A leucine near the start of a helix, just after an aspartate and a serine, sits at the heart of this binding site. The target is a carrier domain-containing protein from an unclassified Phenylobacterium, possibly just one domain of it, and the binder is a nanobody. All structures and binding effects here are computed rather than measured, and may be mistaken.

Target sequence: MEFNELRQLMADVFECDAEKITIDSTPDTLEAWDSLRLLDLILAIEQQADIEISPDRLEDMMSVPAILGIIKETQAGR

Starting nanobody: QVQLVESGGGLVQAGGSLRLSCAASGYTKSIKIMGWFRQAPGKEREGVAAMSTERDIALYADSVKGRFTISRDKGKNTVYLQMDSLKPEDTATYYCAAIIPRRGRKDAYQWGQGTQVTVSS

Structure prediction before any mutation:
Amino acid sequence: MEFNELRQLMADVFECDAEKITIDSTPDTLEAWDSLRLLDLILAIEQQADIEISPDRLEDMMSVPAILGIIKETQAGR
Amino acid sequence: QVQLVESGGGLVQAGGSLRLSCAASGYTKSIKIMGWFRQAPGKEREGVAAMSTERDIALYADSVKGRFTISRDKGKNTVYLQMDSLKPEDTATYYCAAIIPRRGRKDAYQWGQGTQVTVSS
């Protein structure tokens, strides 16, 4: 899953304009980024990318680069 | 049309435990995520814990990790928050929340009325 695809999912889940989501976005820069919305996003990622993210990795998904990295590692079978 | 009712709050001494319950009623098949938020007087509401109703995954705020456990009774559409090793800073009104699948931009959160938790030193 590439950044532009992730950006659109985040915009849908956080209910904000996709242009507000950048590679630098974190819970500190997006007010809607709370634990419920993050879990909603994770489930949407799993469905769209057809993957299952390890429960051990969920708490590390606190920035756009971290999310992209975890998705790529999961897709590669790591 | 989903209604959420919290219970189990109260006064407890530091180091003690409480178990909060949130019972969902109405069209509960649409709920995909349930969770807990809290708000102390003069502070912003913060997320505490959330879990999927269909997958066995949960997320916790750093401040409660290892002390609080969210769980679900799959037969009753009820979620629980087991709160152990309570601290005075856990004092707040605790709100149950549910996320219902979106159509457009206007669904998402249903909230309970809140239950008070007070932790004395």
């Amino acid at each position: 899953m590439e950044f532009n695809e992730l950006r659109q999912l985040m915009a849908d889940v956080f209910e904000c304009d996709a242009e507000k989501i950048t590679i630098d976005s974190t819970p500190d820069t997006l007010e809607a980024w709370d634990s419920l919305r993050l879990l909603d996003l994770i489930l949407a990622i799993e469905q769209q990318a057809d993957i299952e993210i390890s429960p051990d990795r969920l708490e590390d998904m606190m920035s756009v680069p971290a999310i992209l990295g975890i998705i790529k590692e999961t897709q590669a079978g790591r | 049309q989903v209604q959420l009712v919290e219970s189990g709050g109260g006064l407890v001494q530091a180091g003690g435990s409480l178990r909060l319950s949130c019972a969902a009623s109405g069209y509960t098949k649409s709920i995909k995520i349930m969770g807990w938020f809290r708000q102390a007087p003069g502070k912003e509401r913060e997320g505490v814990a959330a879990m999927s109703t269909e997958r066995d995954i949960a997320l916790y705020a750093d401040s409660v990790k290892g002390r609080f456990t969210i769980s679900r009774d799959k037969g009753k559409n009820t979620v629980y928050l087991q709160m152990d090793s309570l601290k005075p800073e856990d004092t707040a009104t605790y709100y149950c929340a549910a996320i219902i699948p979106r159509r457009g931009r206007k669904d998402a959160y249903q909230w309970g009325q809140g239950t008070q938790v007070t932790v004395s030193s």

Numbering runs sequentially along each chain, and residues belong to the nanobody unless marked as the target's. At the start, I33, F37, A50, I99 and Y109 surround that leucine, target L36. Each variant is made from the parent, the best design so far.

What does A58→I do in CDR2?

Prediction: The mutation is harmless but brings no clear gain, so the parent stays. Neither alanine nor the bulkier isoleucine keeps a lasting contact with the target. Elsewhere, Y109 gains a hydrogen bond to target D40, without evident benefit.

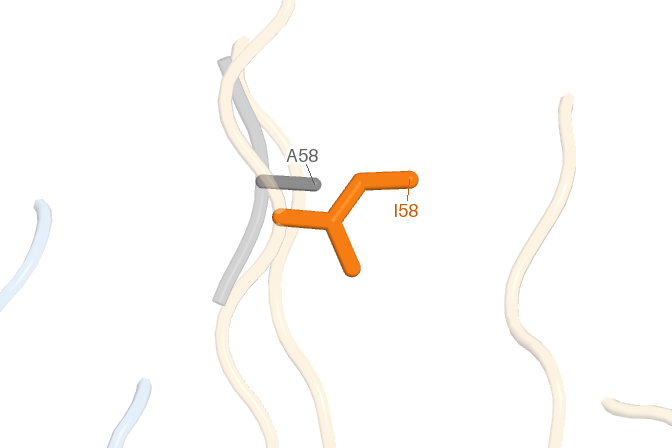
A58→I, with the old side chain gray and the new one orange; target residues, blue in close-ups, are too distant to appear. These views use one predicted model apiece and draw its polar contacts as dashes; the description keeps to bonds found in a majority of the models.

What about M34→V in CDR1?

Prediction: The modelled interface is about as good as before, and the parent is kept. Neither side chain steadily engages the target, and new packing between R55 and target E46 makes little apparent difference.

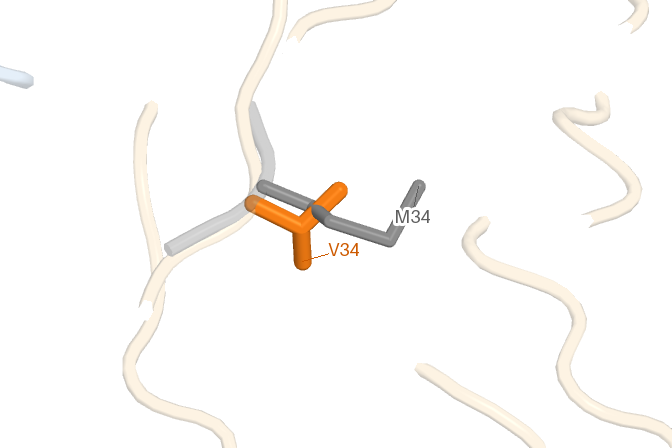
M34→V, with no target residue near enough to draw.

How do K32→N, S52→A, R55→K and A108→K fare together?

Prediction: The modelled interface improves, and this variant becomes the parent. In CDR2, K55 keeps the salt bridge to target E46 and also lies against target L43, while A52, like the serine, only grazes the target. N32 gives up a salt bridge to target D40, and position 108 stays out of contact. CDR3 gains packing against target E15, D34 and R37, while I33 and A50 lose some of theirs. No single mutation can take the credit.

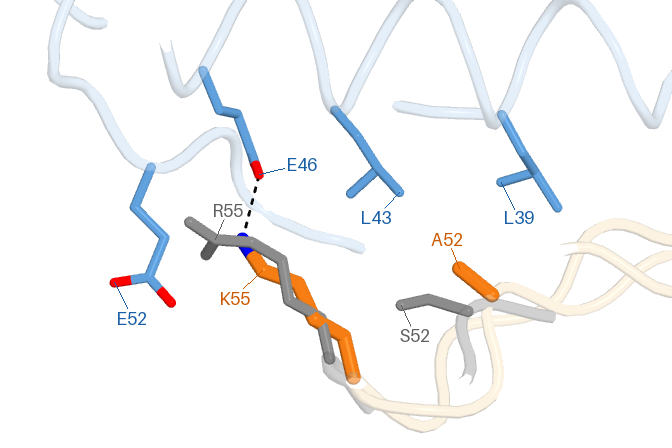
R55→K and S52→A beside target L39, L43, E46 and E52.

What happens with I57→Y in CDR2?

Prediction: This variant is expected to be a stronger binder and is carried forward. Isoleucine rests on target P55 and L58. Tyrosine keeps both, extends to target I42, L43 and E46, and hydrogen-bonds to that glutamate. A broad ring with a polar tip probably suits this hydrophobic patch with its acidic rim.

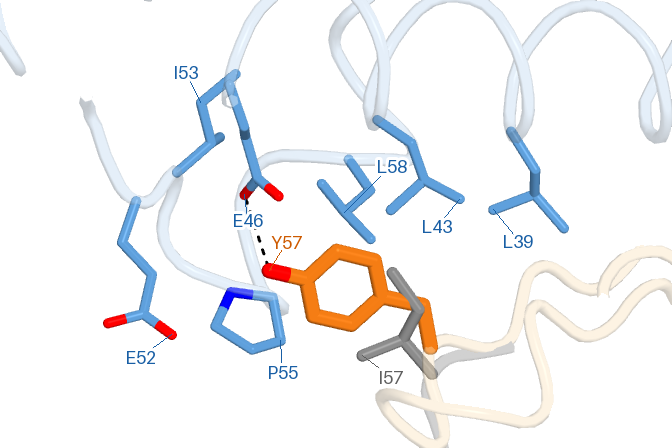
I57→Y among target L39, L43, E46, I53, P55 and L58.

What follows from combining M34→V, I99→R and Y109→Q?

Prediction: The combination is harmful and is dropped. In CDR3, R99 adds a salt bridge to target D40 and a hydrogen bond to the backbone of target V13, but brings its positive charge near target R37. Q109 still touches target L36, yet loses tyrosine's hydrogen bond to target D34 and its packing on target D34 and R37. Those losses may outweigh the gains. Position 34 only brushes target L36, before and after.

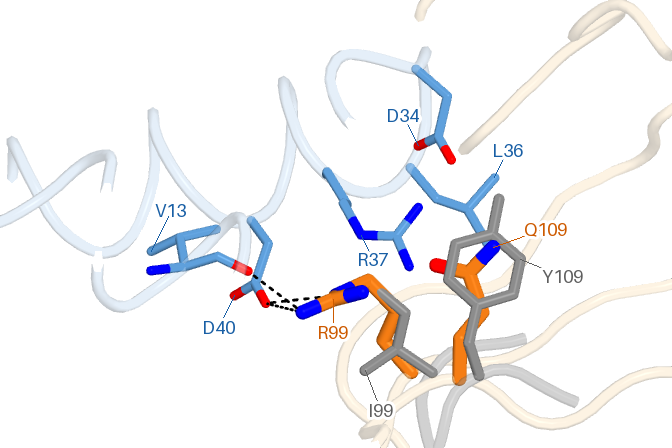
I99→R and Y109→Q with target V13, D34, L36, R37 and D40.

How does Y109→F fare alone?

Prediction: The modelled interface deteriorates sharply, and tyrosine stays. Phenylalanine keeps the ring but lacks the hydroxyl, which suggests that the hydrogen bond to target D34 matters greatly. The variant cannot be placed reliably on the target, so its contacts are unknown.

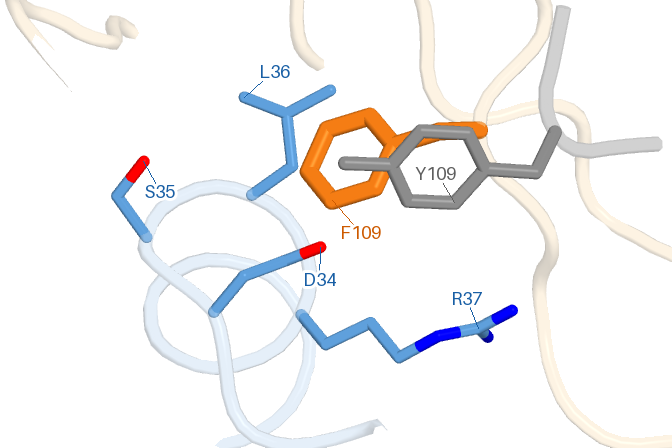
Y109→F laid onto the parent's pose, near target D34, S35, L36 and R37.

What is the effect of I33→L, L59→I and Y109→W?

Prediction: A much weaker binder is expected, so the parent stands. In the parent, I33 meets target L36 and L39, L59 lies against target S35, L38, L39, L58 and E59, and Y109 bonds to target D34. The variant has no dependable binding pose. Altered branching may spoil the fit, or tryptophan may be unable to replace tyrosine's bond; the effects cannot be separated.

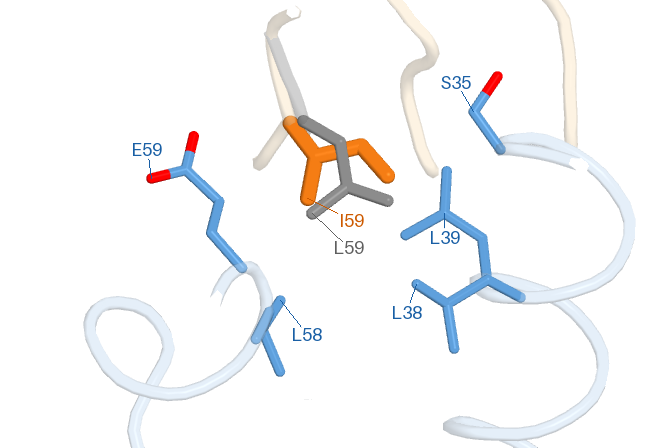
L59→I overlaid on the parent's pose, with target S35, L38, L39, L58 and E59.

What do G35→V, Y57→H, L59→V and A97→F do as a group?

Prediction: They are very harmful, and none is kept. No convincing complex emerges. G35 and A97 sit just within reach of target L36, so larger side chains might crowd it. Meanwhile, shrinking Y57 and L59 could weaken CDR2's packing around target L58.

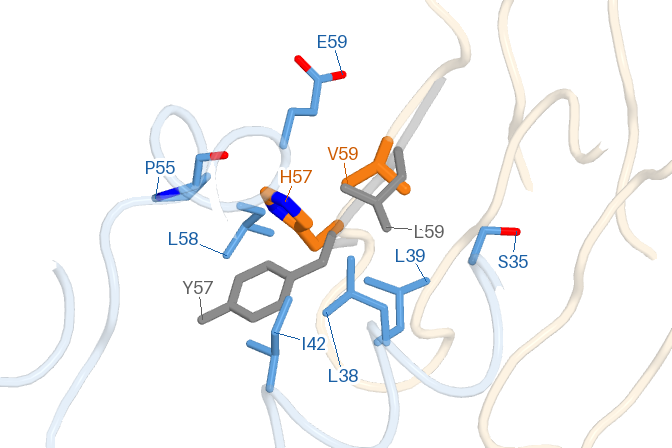
Y57→H and L59→V on the parent's pose, near target L38, L39, I42, P55 and L58.

How does the design respond to N32→E, I33→M, I99→F and Y109→S?

Prediction: The modelled interface deteriorates greatly, and the parent remains. E32 only skims target L43, as asparagine does, and M33 adds contact with target D40. However, F99 keeps target L36 while losing target R37 and D40, and S109 holds none of tyrosine's contacts. A loosened CDR3 is a plausible cause.

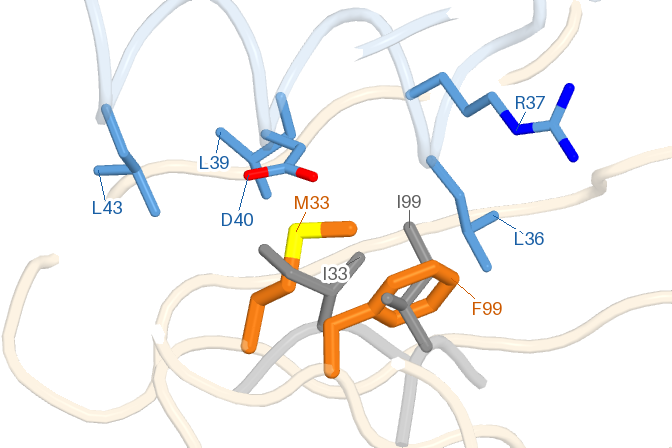
I33→M and I99→F with target L36, R37, L39, D40 and L43.

What comes of K29→S, S30→G, T53→S and Y109→T?

Prediction: This variant is expected to be a far weaker binder and is set aside. Positions 29, 30 and 53 make no stable target contact in either form. T109 hydrogen-bonds to target R37 but gives up tyrosine's packing and its bond to target D34. That makes it the likeliest cause, though it is not isolated here.

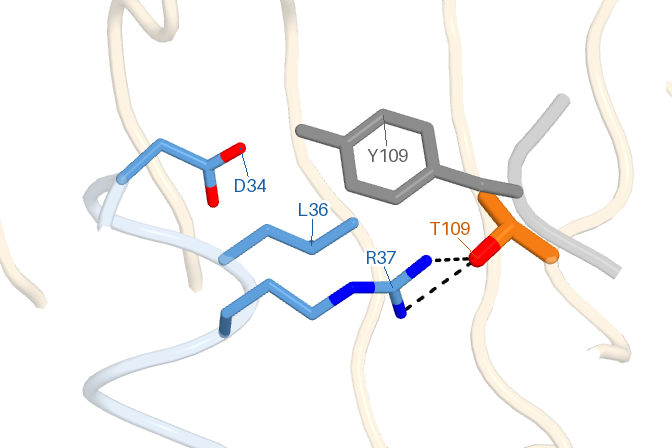
Y109→T beside target D34, L36 and R37.

What if A50→M, K55→N and I99→W are made together?

Prediction: The set is very harmful and is discarded. With no trustworthy pose, only the parent's contacts offer clues. A50 rests on target S35 and I99 on target L36, R37 and D40, where bulkier residues may not fit. Neutral asparagine also cannot keep K55's salt bridge to target E46.

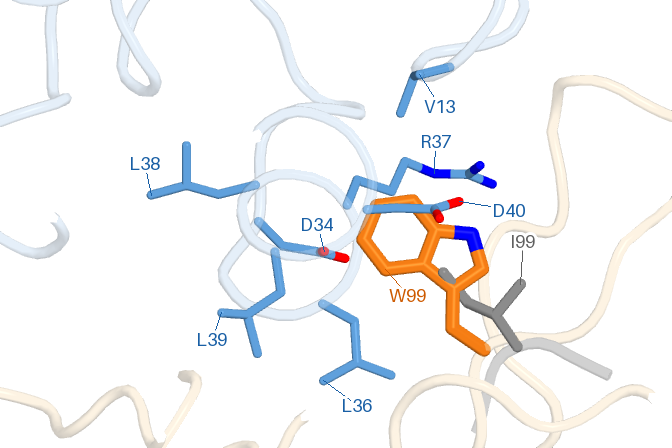
I99→W superimposed on the parent's pose, near target V13, D34, L36, R37 and D40.

What does A52→G do in CDR2?

Prediction: A weaker binder is expected, so alanine stays. Alanine lightly touches target L39 and L43, and glycine only the former. Elsewhere, I99 loses packing on target R37 and Y109 on target D34, while I33 and A50 gain some. The direct contacts explain little; glycine may make the loop more flexible.

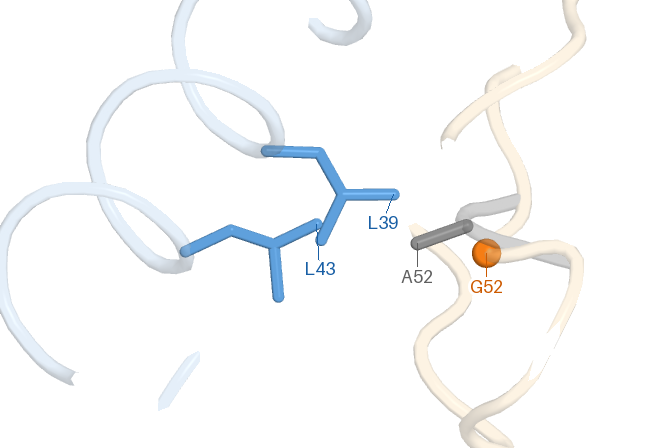
A52→G next to target L39 and L43.

How do I99→R, D107→N and Y109→Q fare together?

Prediction: The combination is helpful and gives the new parent. R99 forms a salt bridge with target D40, though it lies near the like-charged target R37. N107 replaces a repulsion from target D40 with a hydrogen bond. Q109, like tyrosine, bonds to target D34 and lies against target L36 and R37.

The earlier variant with R99 and Q109 carries V34 and keeps D107. The reversal may therefore reflect removing the negative charge, retaining M34, or both.

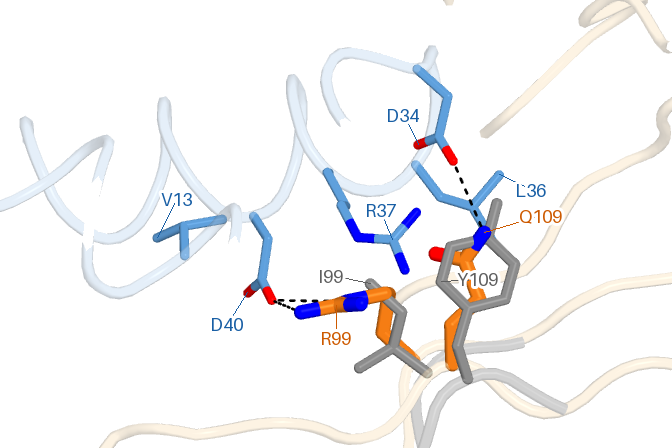
I99→R and Y109→Q among target V13, D34, L36, R37 and D40.

What happens with Q109→A?

Prediction: The modelled interface deteriorates severely, and glutamine is retained. Alanine loses both the hydrogen bond to target D34 and the packing against target L36 and R37. Its methyl group is presumably too short to reach them.

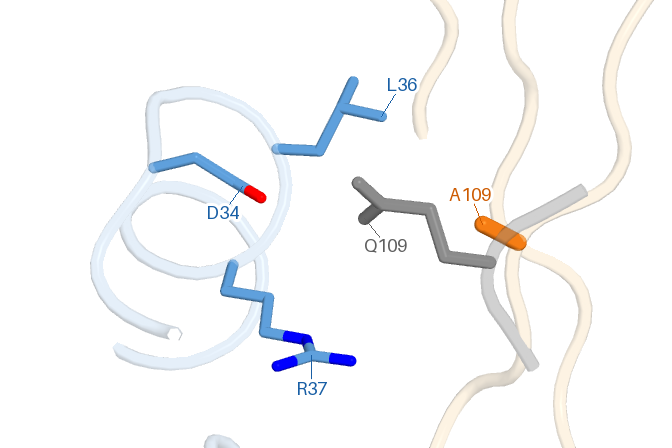
Q109→A with target D34, L36 and R37.

And what about Q109→T?

Prediction: The mutation is harmful, and the parent is unchanged. Threonine only grazes target L36 and R37 and makes no bond to target D34. Polarity alone seems insufficient here without the length to deliver it.

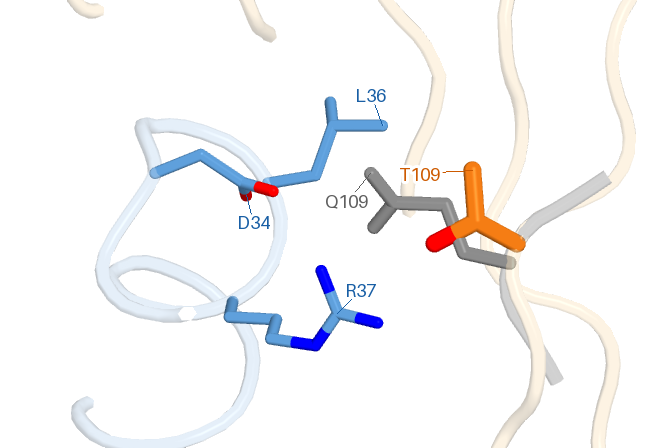
Q109→T beside target D34, L36 and R37.

What is the effect of M34→T?

Prediction: This variant is expected to be a much weaker binder, so methionine stays. Both side chains scarcely touch target L36, yet Q109 loses its bond to target D34 and its packing on target L36 and R37. M34 may support the loops from within the nanobody. Hydrophobic valine, tolerated in the starting design, may fill that role better than polar threonine.

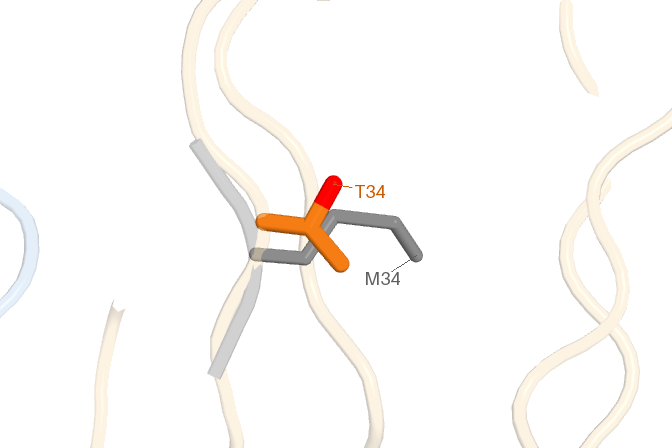
M34→T, with no target residue close enough to show.

What results from I33→V, R99→L, R105→G and Q109→Y?

Prediction: The modelled interface deteriorates, and the parent is kept. The shorter V33 loses target D40 and L43, while L99 touches target D40 but cannot form the salt bridge. G105 sheds only faint contacts, and Y109 reproduces those of glutamine. The changes at 33 and 99 are the likelier causes, despite closer packing by A52.

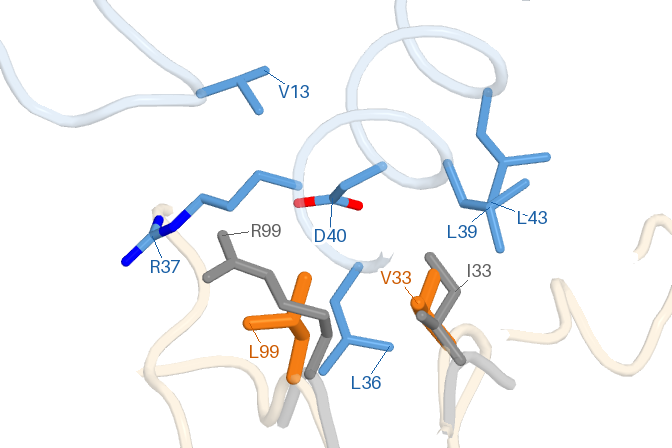
I33→V and R99→L with target V13, L36, R37, L39, D40 and L43.

The best design overall carries K32→N, S52→A, R55→K, I57→Y, I99→R, D107→N, A108→K and Y109→Q. It is expected to be a much stronger binder than the starting nanobody, and its interface is modelled with confidence.

Final sequence: QVQLVESGGGLVQAGGSLRLSCAASGYTKSINIMGWFRQAPGKEREGVAAMATEKDYALYADSVKGRFTISRDKGKNTVYLQMDSLKPEDTATYYCAARIPRRGRKNKQQWGQGTQVTVSS

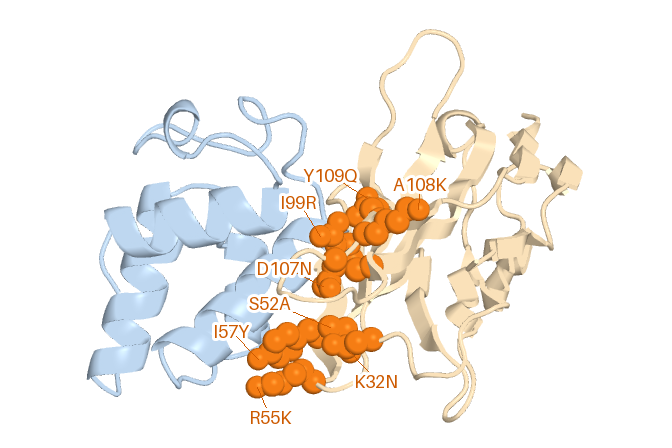
The whole final complex, with the target pale blue, the nanobody pale orange and the side chains that differ from the start as orange spheres.

Against this target, the predictions favor hydrophobic cover for the exposed leucines: I33 and F37 around target L36, L59 over target L38, L39 and L58, and Y57 spanning target L43 to P55 while bonding to target E46. They also favor positive or hydrogen-bonding partners for the surrounding acids: K55 for target E46, K65 for target E59, and R99 with neutral N107 for target D40. Position 109 does best with a long side chain that both packs against target L36 and R37 and hydrogen-bonds to target D34, as tyrosine does and glutamine can with suitable neighbours.

The predictions disfavor short residues or phenylalanine at 109, threonine at 34 and glycine at 52. Added bulk at 35, 50 and 97 and aromatic rings at 99 also look risky, although that evidence comes only from combined mutations.